# Reshaping a minibinder for NrdH-redoxin

A tryptophan sits in a loop of NrdH-redoxin from Micromonospora, offering a broad aromatic ring to a partner. The same site includes a run of acidic residues and a loop with three consecutive arginines. Here, a 92-residue minibinder against that surface is altered one mutant at a time. All structures and binding effects that follow are computed, and none is measured.

Target sequence: MTAKNLSHHDALVVYGTGWCPDVRRSRALLDRAGIAYTYVDLDEDEAATELVRRLQRGRRRIPTLLWPDGSLLVEPTDDQLRAHLNSCGDIGTRR

Starting binder: RTVREFFRELAREVRRRLRLSPDWRERFEEVRFRGRRVRAFHIVSPDGRPHYRFLAEADGDRVVRALEAQASGVSDEEERILLEIFRRIAAQ

Predicted complex (target, then binder):
Amino acid sequence: MTAKNLSHHDALVVYGTGWCPDVRRSRALLDRAGIAYTYVDLDEDEAATELVRRLQRGRRRIPTLLWPDGSLLVEPTDDQLRAHLNSCGDIGTRR
Amino acid sequence: RTVREFFRELAREVRRRLRLSPDWRERFEEVRFRGRRVRAFHIVSPDGRPHYRFLAEADGDRVVRALEAQASGVSDEEERILLEIFRRIAAQ
């Protein structure tokens, strides 16, 4: 039994834009899993866009998911995202 | 040059270099970008992926500045080619 769902994902940041269906798909997965995250719209945030480019050797692939421990997923499939969430420990034991 | 001329030249080169089939769709729109309205041009495969988006700042129908080329659902090589085309045409 999990006494409290204090997820480390409070600091998970999802970078994207609204035109991208992959961004919508990954956000839907996070929402269904009850994962808290901050969404950053790259159309509105030049500094965040530059950060994403620095993380990707100049590219700006989205969605980009960055955890506070520095782990990073770029354009993940749903299976890849689920696997990463399960490896974080807190998430996989709640259900 | 006009926004229409700029985006048409982009479309011509992108279709030629990336060998897009004729059924890829084109769409114009105005979007918010960094707090202001800019002109967007999309080239989209029939099933929605890949999707290319080009942004330009305009005064009326005249291009003031080419802003960004963006892509979803592309290989690294396709993205490189797309950016090369955008930079070259923007510099004209």
């Amino acid at each position: 039994m999990t006494a409290k769902n204090l997820s480390h994902h409070d600091a998970l940041v999802v970078y994207g834009t609204g035109w991208c269906p992959d961004v919508r798909r990954s956000r839907a997965l996070l929402d269904r899993a009850g994962i808290a995250y901050t969404y950053v719209d790259l159309d509105e945030d030049e500094a965040a866009t530059e950060l994403v480019r620095r993380l990707q050797r100049g590219r700006r692939r989205i969605p980009t998911l960055l955890w506070p421990d520095g782990s990073l997923l770029v354009e993940p499939t749903d299976d890849q995202l689920r696997a990463h969430l399960n490896s974080c420990g807190d998430i996989g034991t709640r259900r | 040059r006009t926004v229409r001329e700029f985006f048409r030249e982009l479309a011509r080169e992108v279709r030629r270099r990336l060998r897009l089939s004729p059924d890829w769709r084109e769409r114009f729109e105005e979007v918010r970008f960094r707090g202001r309205r800019v002109r967007a041009f999309h080239i989209v495969s029939p099933d929605g992926r890949p999707h290319y988006r080009f942004l330009a700042e305009a005064d009326g129908d005249r291009v003031v500045r080419a802003l960004e080329a963006q892509a979803s659902g592309v290989s690294d090589e396709e993205e490189r080619i797309l950016l090369e085309i955008f930079r070259r045409i923007a510099a004209q």

Every substitution is in the binder. Each mutant is built from and compared with the baseline, the best design so far.

## Glu79Arg

Glu79, in the second helix, touches target Arg59 and forms a salt bridge with target Arg61. What does reversing its charge do?

Result: The mutant is expected to be a weaker binder. Arg79 still touches target Arg61, but repulsion probably replaces attraction.

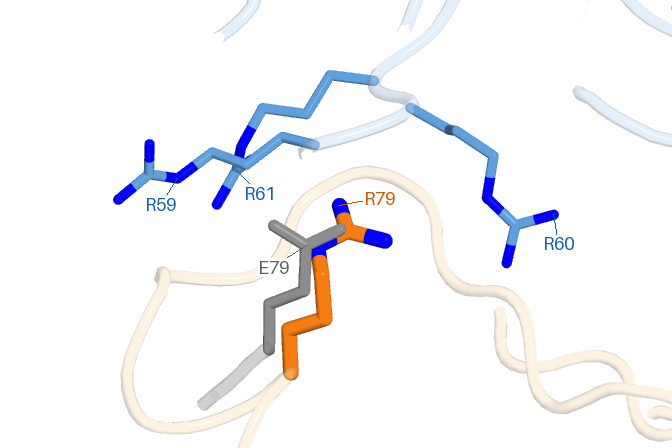
Glu79Arg beside target Arg59, Arg60 and Arg61, with the old side chain gray, the new one orange and target residues blue. Only one of the repeated predictions is pictured each time, with dashes for its possible hydrogen bonds; a bond that most other predictions lack is treated as absent in the text.

## Phe33Gly

Phe33, on the first strand, rests against target Asp43. What happens without its ring?

Result: A weaker binder is expected. Gly33 only grazes target Glu44, and binder Arg34 loses contact with target Glu46 and Thr49. The ring may help position the neighboring loop.

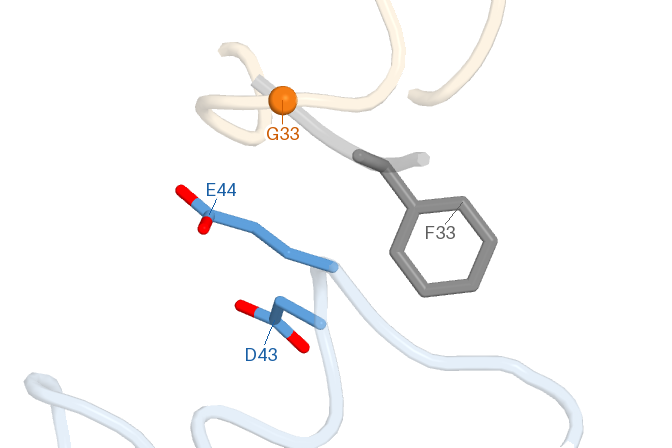
Phe33Gly beside target Asp43 and Glu44.

## Phe33Arg and Gln70Val

Phe33 meets target Asp43, while Gln70, on the fourth strand, meets target Trp19 and Arg60. How do arginine and valine fare in their places?

Result: This pair is expected to make a much weaker binder. The complex cannot be modelled reliably, so contacts offer no explanation.

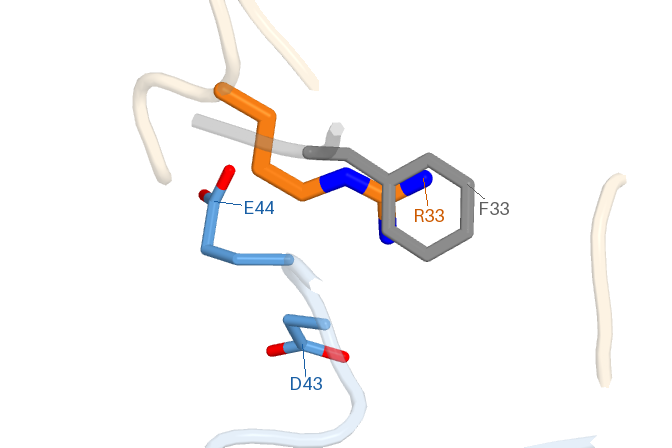
Phe33Arg with target Asp43 and Glu44.

## Arg34Gly and Glu68Arg

Loop residue Arg34 lies along target Asp43 through Glu46, hydrogen bonding to the target's Thr49 and its Leu42 and Asp43 backbone. Glu68, on the fourth strand, pairs with target Arg53. What if both change?

Result: The expectation is a weaker binder. Gly34 keeps only a backbone hydrogen bond to target Asp43. Arg68 bridges to target Glu46 but approaches the positive target Arg53 and Arg60. Either substitution could be responsible.

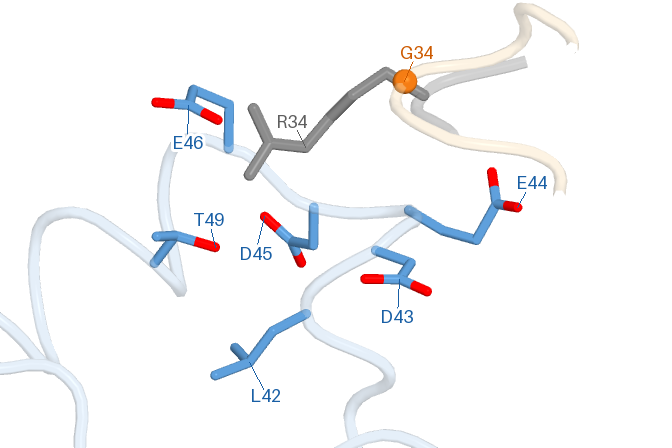
Arg34Gly alongside target Leu42 through Glu46 and Thr49.

## Glu79Trp

Glu79 lies against target Arg59 and pairs with target Arg61. Aromatic rings can also interact with arginine, so how does tryptophan compare?

Result: It is expected to give a weaker binder. Trp79 touches target Arg59 but loses Arg61. Together with Glu79Arg, this suggests that the negative charge matters.

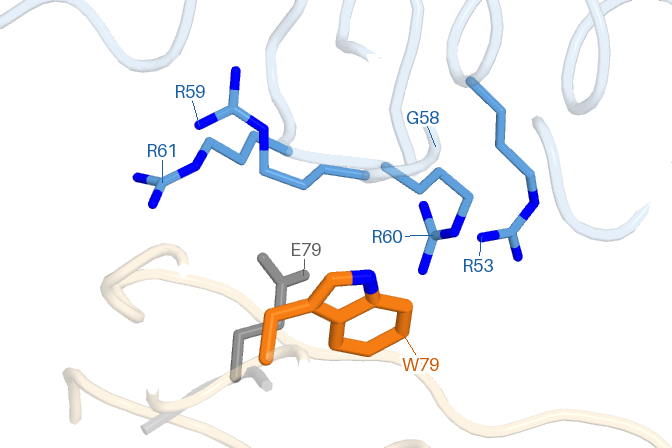
Glu79Trp near target Arg53 and Gly58 through Arg61.

## Gln70Asn

Gln70 contacts target Trp19 and Arg60. What comes of keeping its amide on a side chain one carbon shorter?

Result: This mutant is expected to be a stronger binder and becomes the baseline. Asn70 keeps target Trp19 and releases Arg60. The shorter amide may sit more comfortably by the ring, though no new attractive contact explains the gain.

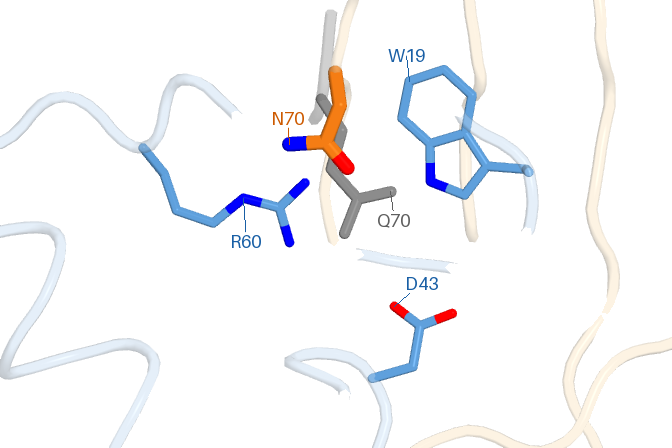
Gln70Asn among target Trp19, Asp43 and Arg60.

## Arg32Lys

Arg32, on the first strand, only brushes target Asp43 and Glu44. Does a different positive side chain matter?

Result: Binding is expected to stay about the same, and the baseline keeps arginine. Lys32 settles against target Glu44 while binder Arg34 loses target Asp45, possibly an even trade.

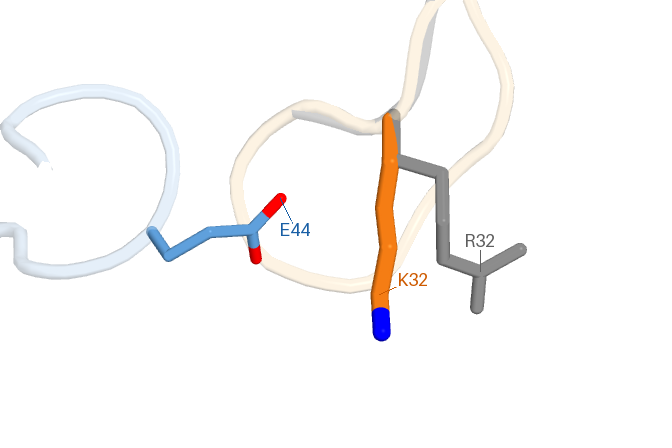
Arg32Lys next to target Glu44.

## Asp47Ser and Ser75Ala

Both positions lie in loops: Asp47 has no persistent target contact, and Ser75 scarcely reaches target Arg61. What do smaller side chains do here?

Result: A stronger binder is expected, and both substitutions carry forward. Neither gains a contact itself. Instead, binder His42 and Pro50 now meet target Trp19, and Pro50 also meets target Pro21, while binder His51 eases off the tryptophan and some contacts with target Asp22 disappear. The benefit may come from a shifted loop, but cannot be assigned to either substitution alone.

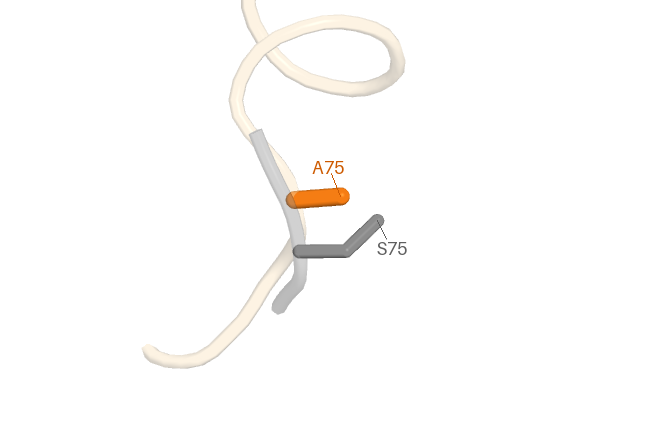
Ser75Ala, with no target residue near enough to draw.

## Phe33Lys and Glu79Gln

Phe33 leans on target Asp43, and Glu79 now bridges to both target Arg59 and Arg61. What follows from adding a positive charge and removing a negative one?

Result: The design is expected to be a much weaker binder. Lys33 gains a salt bridge to target Asp43, but Gln79 loses both of its own, and binder Arg34 gives up hydrogen bonds to the target backbone. These losses plausibly outweigh the new pairing.

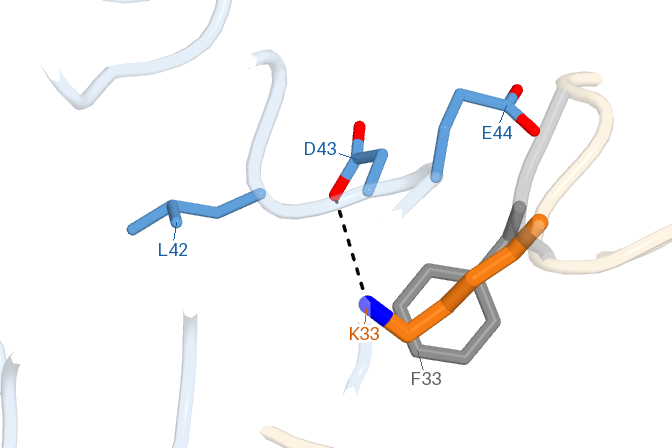
Phe33Lys beside target Leu42, Asp43 and Glu44.

## Arg32Lys, revisited

In the current baseline, Arg32 forms a salt bridge with target Glu44. How does lysine compare in this setting?

Result: Expected binding is essentially unchanged, so the baseline stands. Lys32 touches target Glu44 without the bridge, suggesting that this pairing adds little.

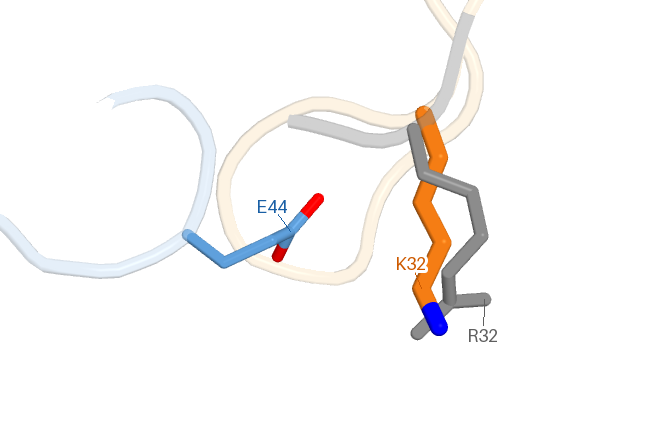
Arg32Lys with target Glu44.

## Arg53Gln

The binder's own Arg53, on the third strand, lies against target Trp19 and pairs with target Asp43, but also sits near the like charge of target Arg60. What does neutral glutamine do?

Result: A much weaker binder is expected, with no dependable model of the complex. Arginine probably serves both the ring and the acid, a double role that shorter, uncharged glutamine cannot fill.

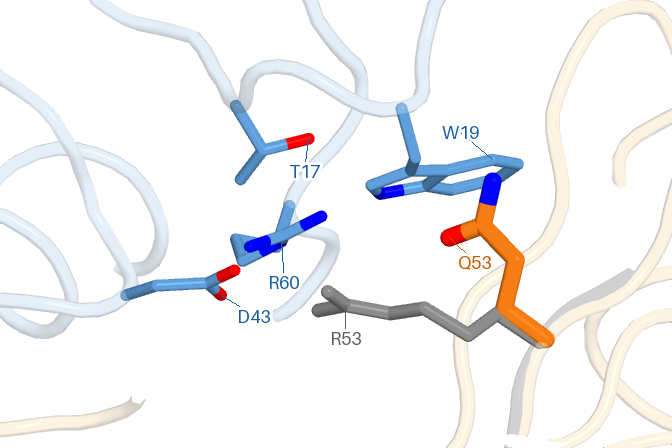
Arg53Gln laid onto the earlier design's pose, near target Thr17, Trp19, Asp43 and Arg60.

## Ala71Tyr and Val74Gln

Ala71, on the fourth strand, skims target Trp19 and Arg61. Loop residue Val74 makes a backbone hydrogen bond to that arginine. How do larger side chains fare?

Result: They are expected to produce a much weaker binder. Tyr71 adds no firm contact, Gln74 loses the hydrogen bond, and binder Gly73 loses another to target Glu75. The loop may have been displaced.

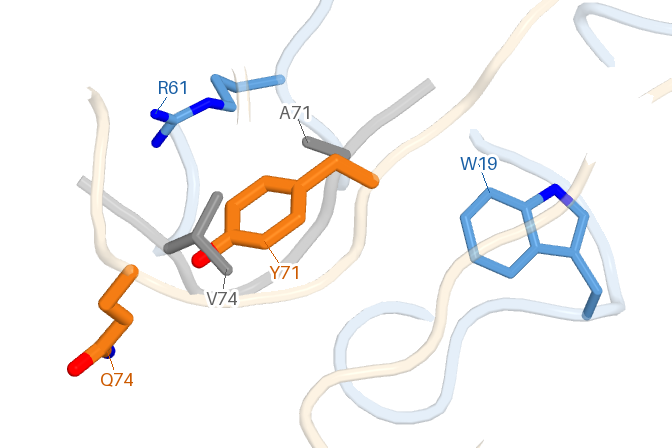
Ala71Tyr and Val74Gln with target Trp19 and Arg61.

## His51Phe and Glu79Gln

His51, on the third strand, now hardly meets target Trp19, while Glu79 pairs with target Arg59 and Arg61. What if they become phenylalanine and glutamine?

Result: The mutant is expected to be a far weaker binder, and its placement is uncertain. Losing the acid fits earlier results at position 79, although Phe51 may contribute.

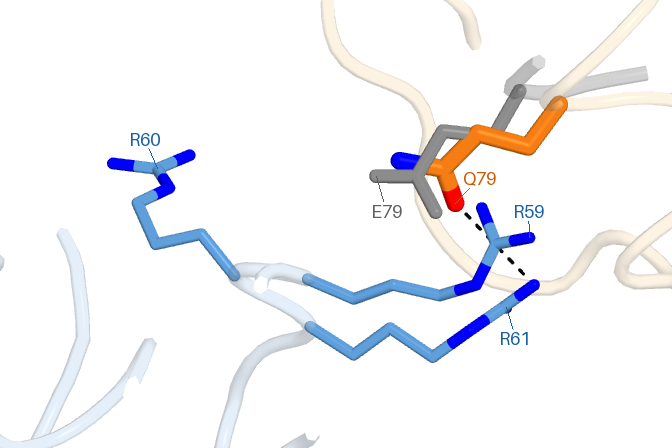
Glu79Gln beside target Arg59, Arg60 and Arg61.

## Arg32His

Arg32 pairs with target Glu44. What about histidine, which is shorter and mostly neutral?

Result: Here a weaker binder is expected. His32 only brushes target Asp43 and Glu44, and binder Pro50 leaves target Trp19 and Pro21. Since lysine is tolerated, length or positive charge may be what counts.

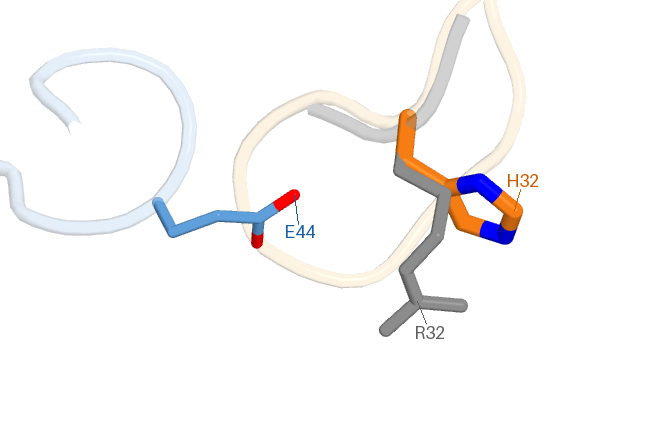
Arg32His near target Glu44.

## Phe33Val, Val74Leu, Asp76Asn and Glu79Lys

Phe33 touches target Asp43, and Val74 hydrogen bonds through its backbone to target Arg61. Asp76 and Glu79, in the second helix, each bridge to target Arg59 and Arg61. What happens when all four change?

Result: The expectation is a much weaker binder, with no trustworthy bound arrangement. Removing two acids that face arginines is a plausible cause, but the individual effects cannot be separated.

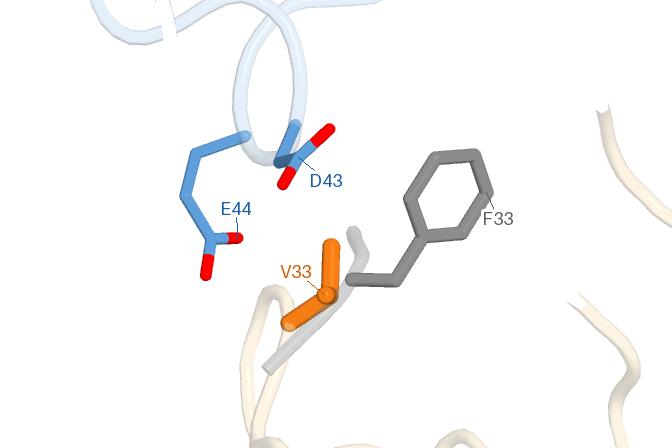
Phe33Val laid onto the earlier design's pose, beside target Asp43 and Glu44.

## Arg62Pro, Glu68Leu, Ser72Gly and Ala75Ser

Along the fourth strand, Arg62 has no lasting target contact, Glu68 sits near the like charge of target Asp43, and Ser72 touches target Trp19. Just beyond, Ala75 grazes target Arg61. How does this stretch respond?

Result: This combination is expected to be a much weaker binder. No reliable complex emerges. Proline and glycine often destabilize strands, which may be the problem here.

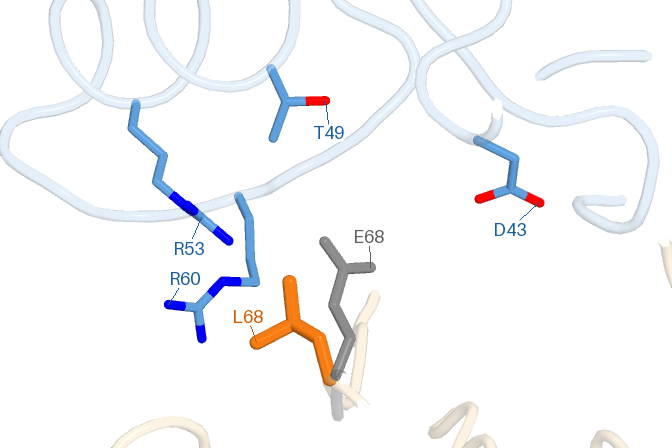
Glu68Leu among target Asp43, Thr49, Arg53 and Arg60.

## Ser72Met

Ser72 rests on target Trp19. What does a longer, hydrophobic side chain bring?

Result: Methionine is expected to make a weaker binder, even though it touches target Trp19, Cys20 and Pro21. Binder Arg49 now approaches target Arg25, so the added bulk may shift the fit toward an unfavorable meeting of charges.

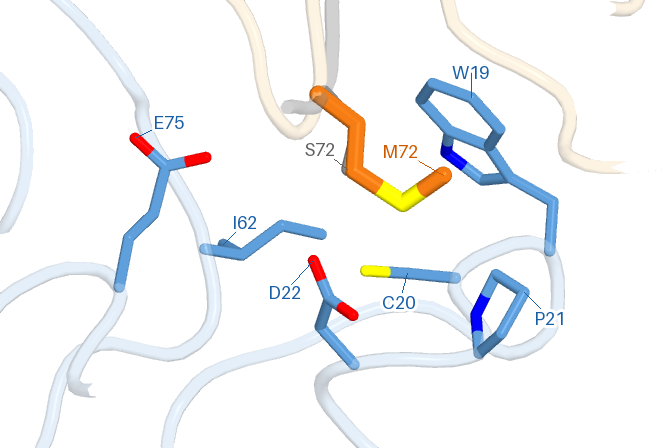
Ser72Met near target Trp19 through Asp22, Ile62 and Glu75.

## Phe33Arg and Glu79Trp

Phe33 contacts target Asp43, and Glu79 bridges to target Arg59 and Arg61. What if a positive charge faces the acid and a ring faces the arginines?

Result: A far weaker binder is expected. Arg33 pairs with target Asp43 and Trp79 touches all three loop arginines, but the salt bridges at position 79 vanish. Binder His42 and Pro50 also leave target Trp19, and binder Gly35 loses its hydrogen bond to target Glu44. The new contacts apparently cannot compensate.

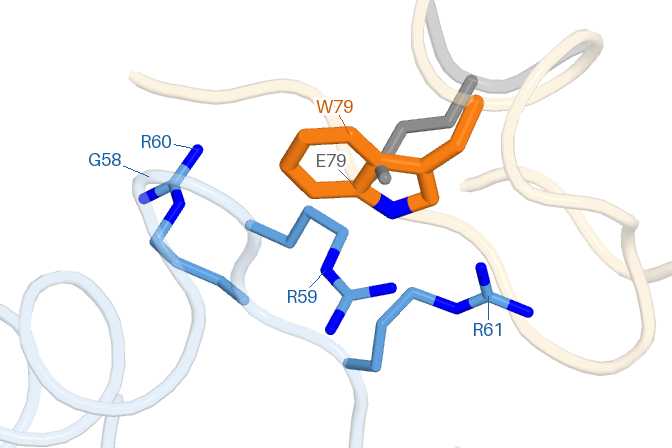
Glu79Trp alongside target Gly58 through Arg61.

## Phe28Arg, Arg32Lys, Glu68Asp and Asp76Lys

Phe28, on the first strand, makes no consistent target contact. Arg32 pairs with target Glu44, Glu68 lies near target Asp43, and Asp76 bridges to target Arg59 and Arg61. What does this redistribution of charge do?

Result: The mutant is expected to be a stronger binder, and all four substitutions are kept. Asp68 escapes target Asp43 and pairs with target Arg60, which also gains a hydrogen bond to the backbone of binder Ala69. Binder Arg34 adds a salt bridge to target Glu46.

These gains may outweigh placing Lys76 against the positive target Arg59. Arg28 and Lys32 have little or no target contact, and no single substitution can claim the improvement.

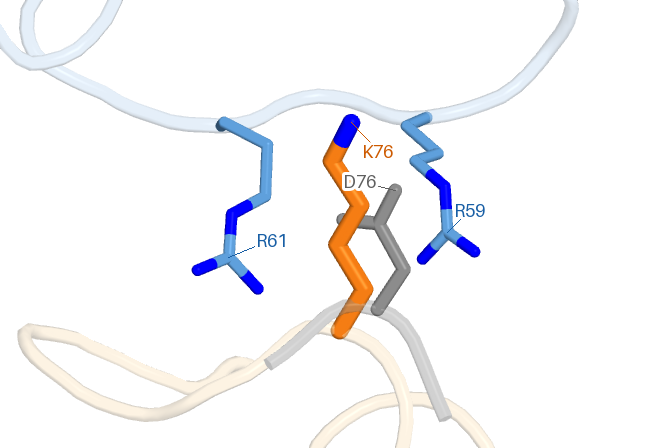
Asp76Lys beside target Arg59 and Arg61.

## The resulting design

The best design carries Phe28Arg, Arg32Lys, Asp47Ser, Glu68Asp, Gln70Asn, Ser75Ala and Asp76Lys. It is expected to be a much stronger binder than the starting design, and its interface is predicted with confidence.

Final binder: RTVREFFRELAREVRRRLRLSPDWRERREEVKFRGRRVRAFHIVSPSGRPHYRFLAEADGDRVVRALDANASGVAKEEERILLEIFRRIAAQ

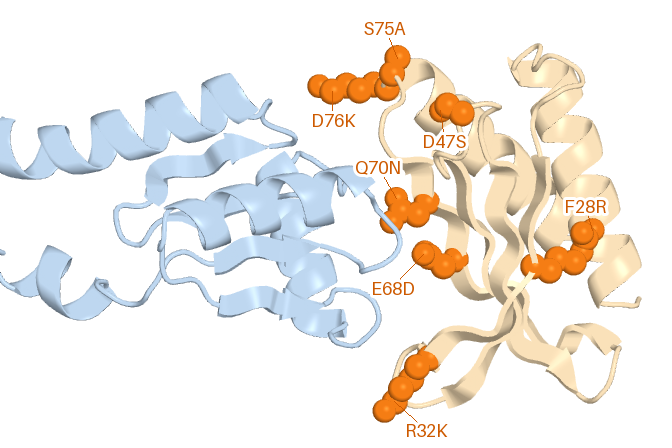
The whole final complex, with the target pale blue, the binder pale orange and side chains that differ from the start as orange spheres.

## What this target wants

Around target Trp19, the predictions favor a cradle of binder His42, Pro50, Arg53, Asn70 and Ser72. Binder Arg53 looks especially important, as it also pairs with target Asp43. Compact polar side chains suit positions 70 and 72, where the longer glutamine and methionine fare worse.

Along the target's acidic stretch, the predictions favor binder Phe33 followed by Arg34, which reaches both backbone and acidic side chains. Position 32 accepts either arginine or lysine.

At the target's arginine loop, the favored binder offers Glu79 and the Val74 backbone to target Arg61, and Asp68 to target Arg60. The acids appear unequal: every mutant replacing Glu79 is predicted to bind more weakly, whereas Asp76 can go, at least alongside other substitutions.

The predictions argue against removing the charge at binder position 53 or 79, stripping the ring from position 33, or adding bulk simply to touch more of the target.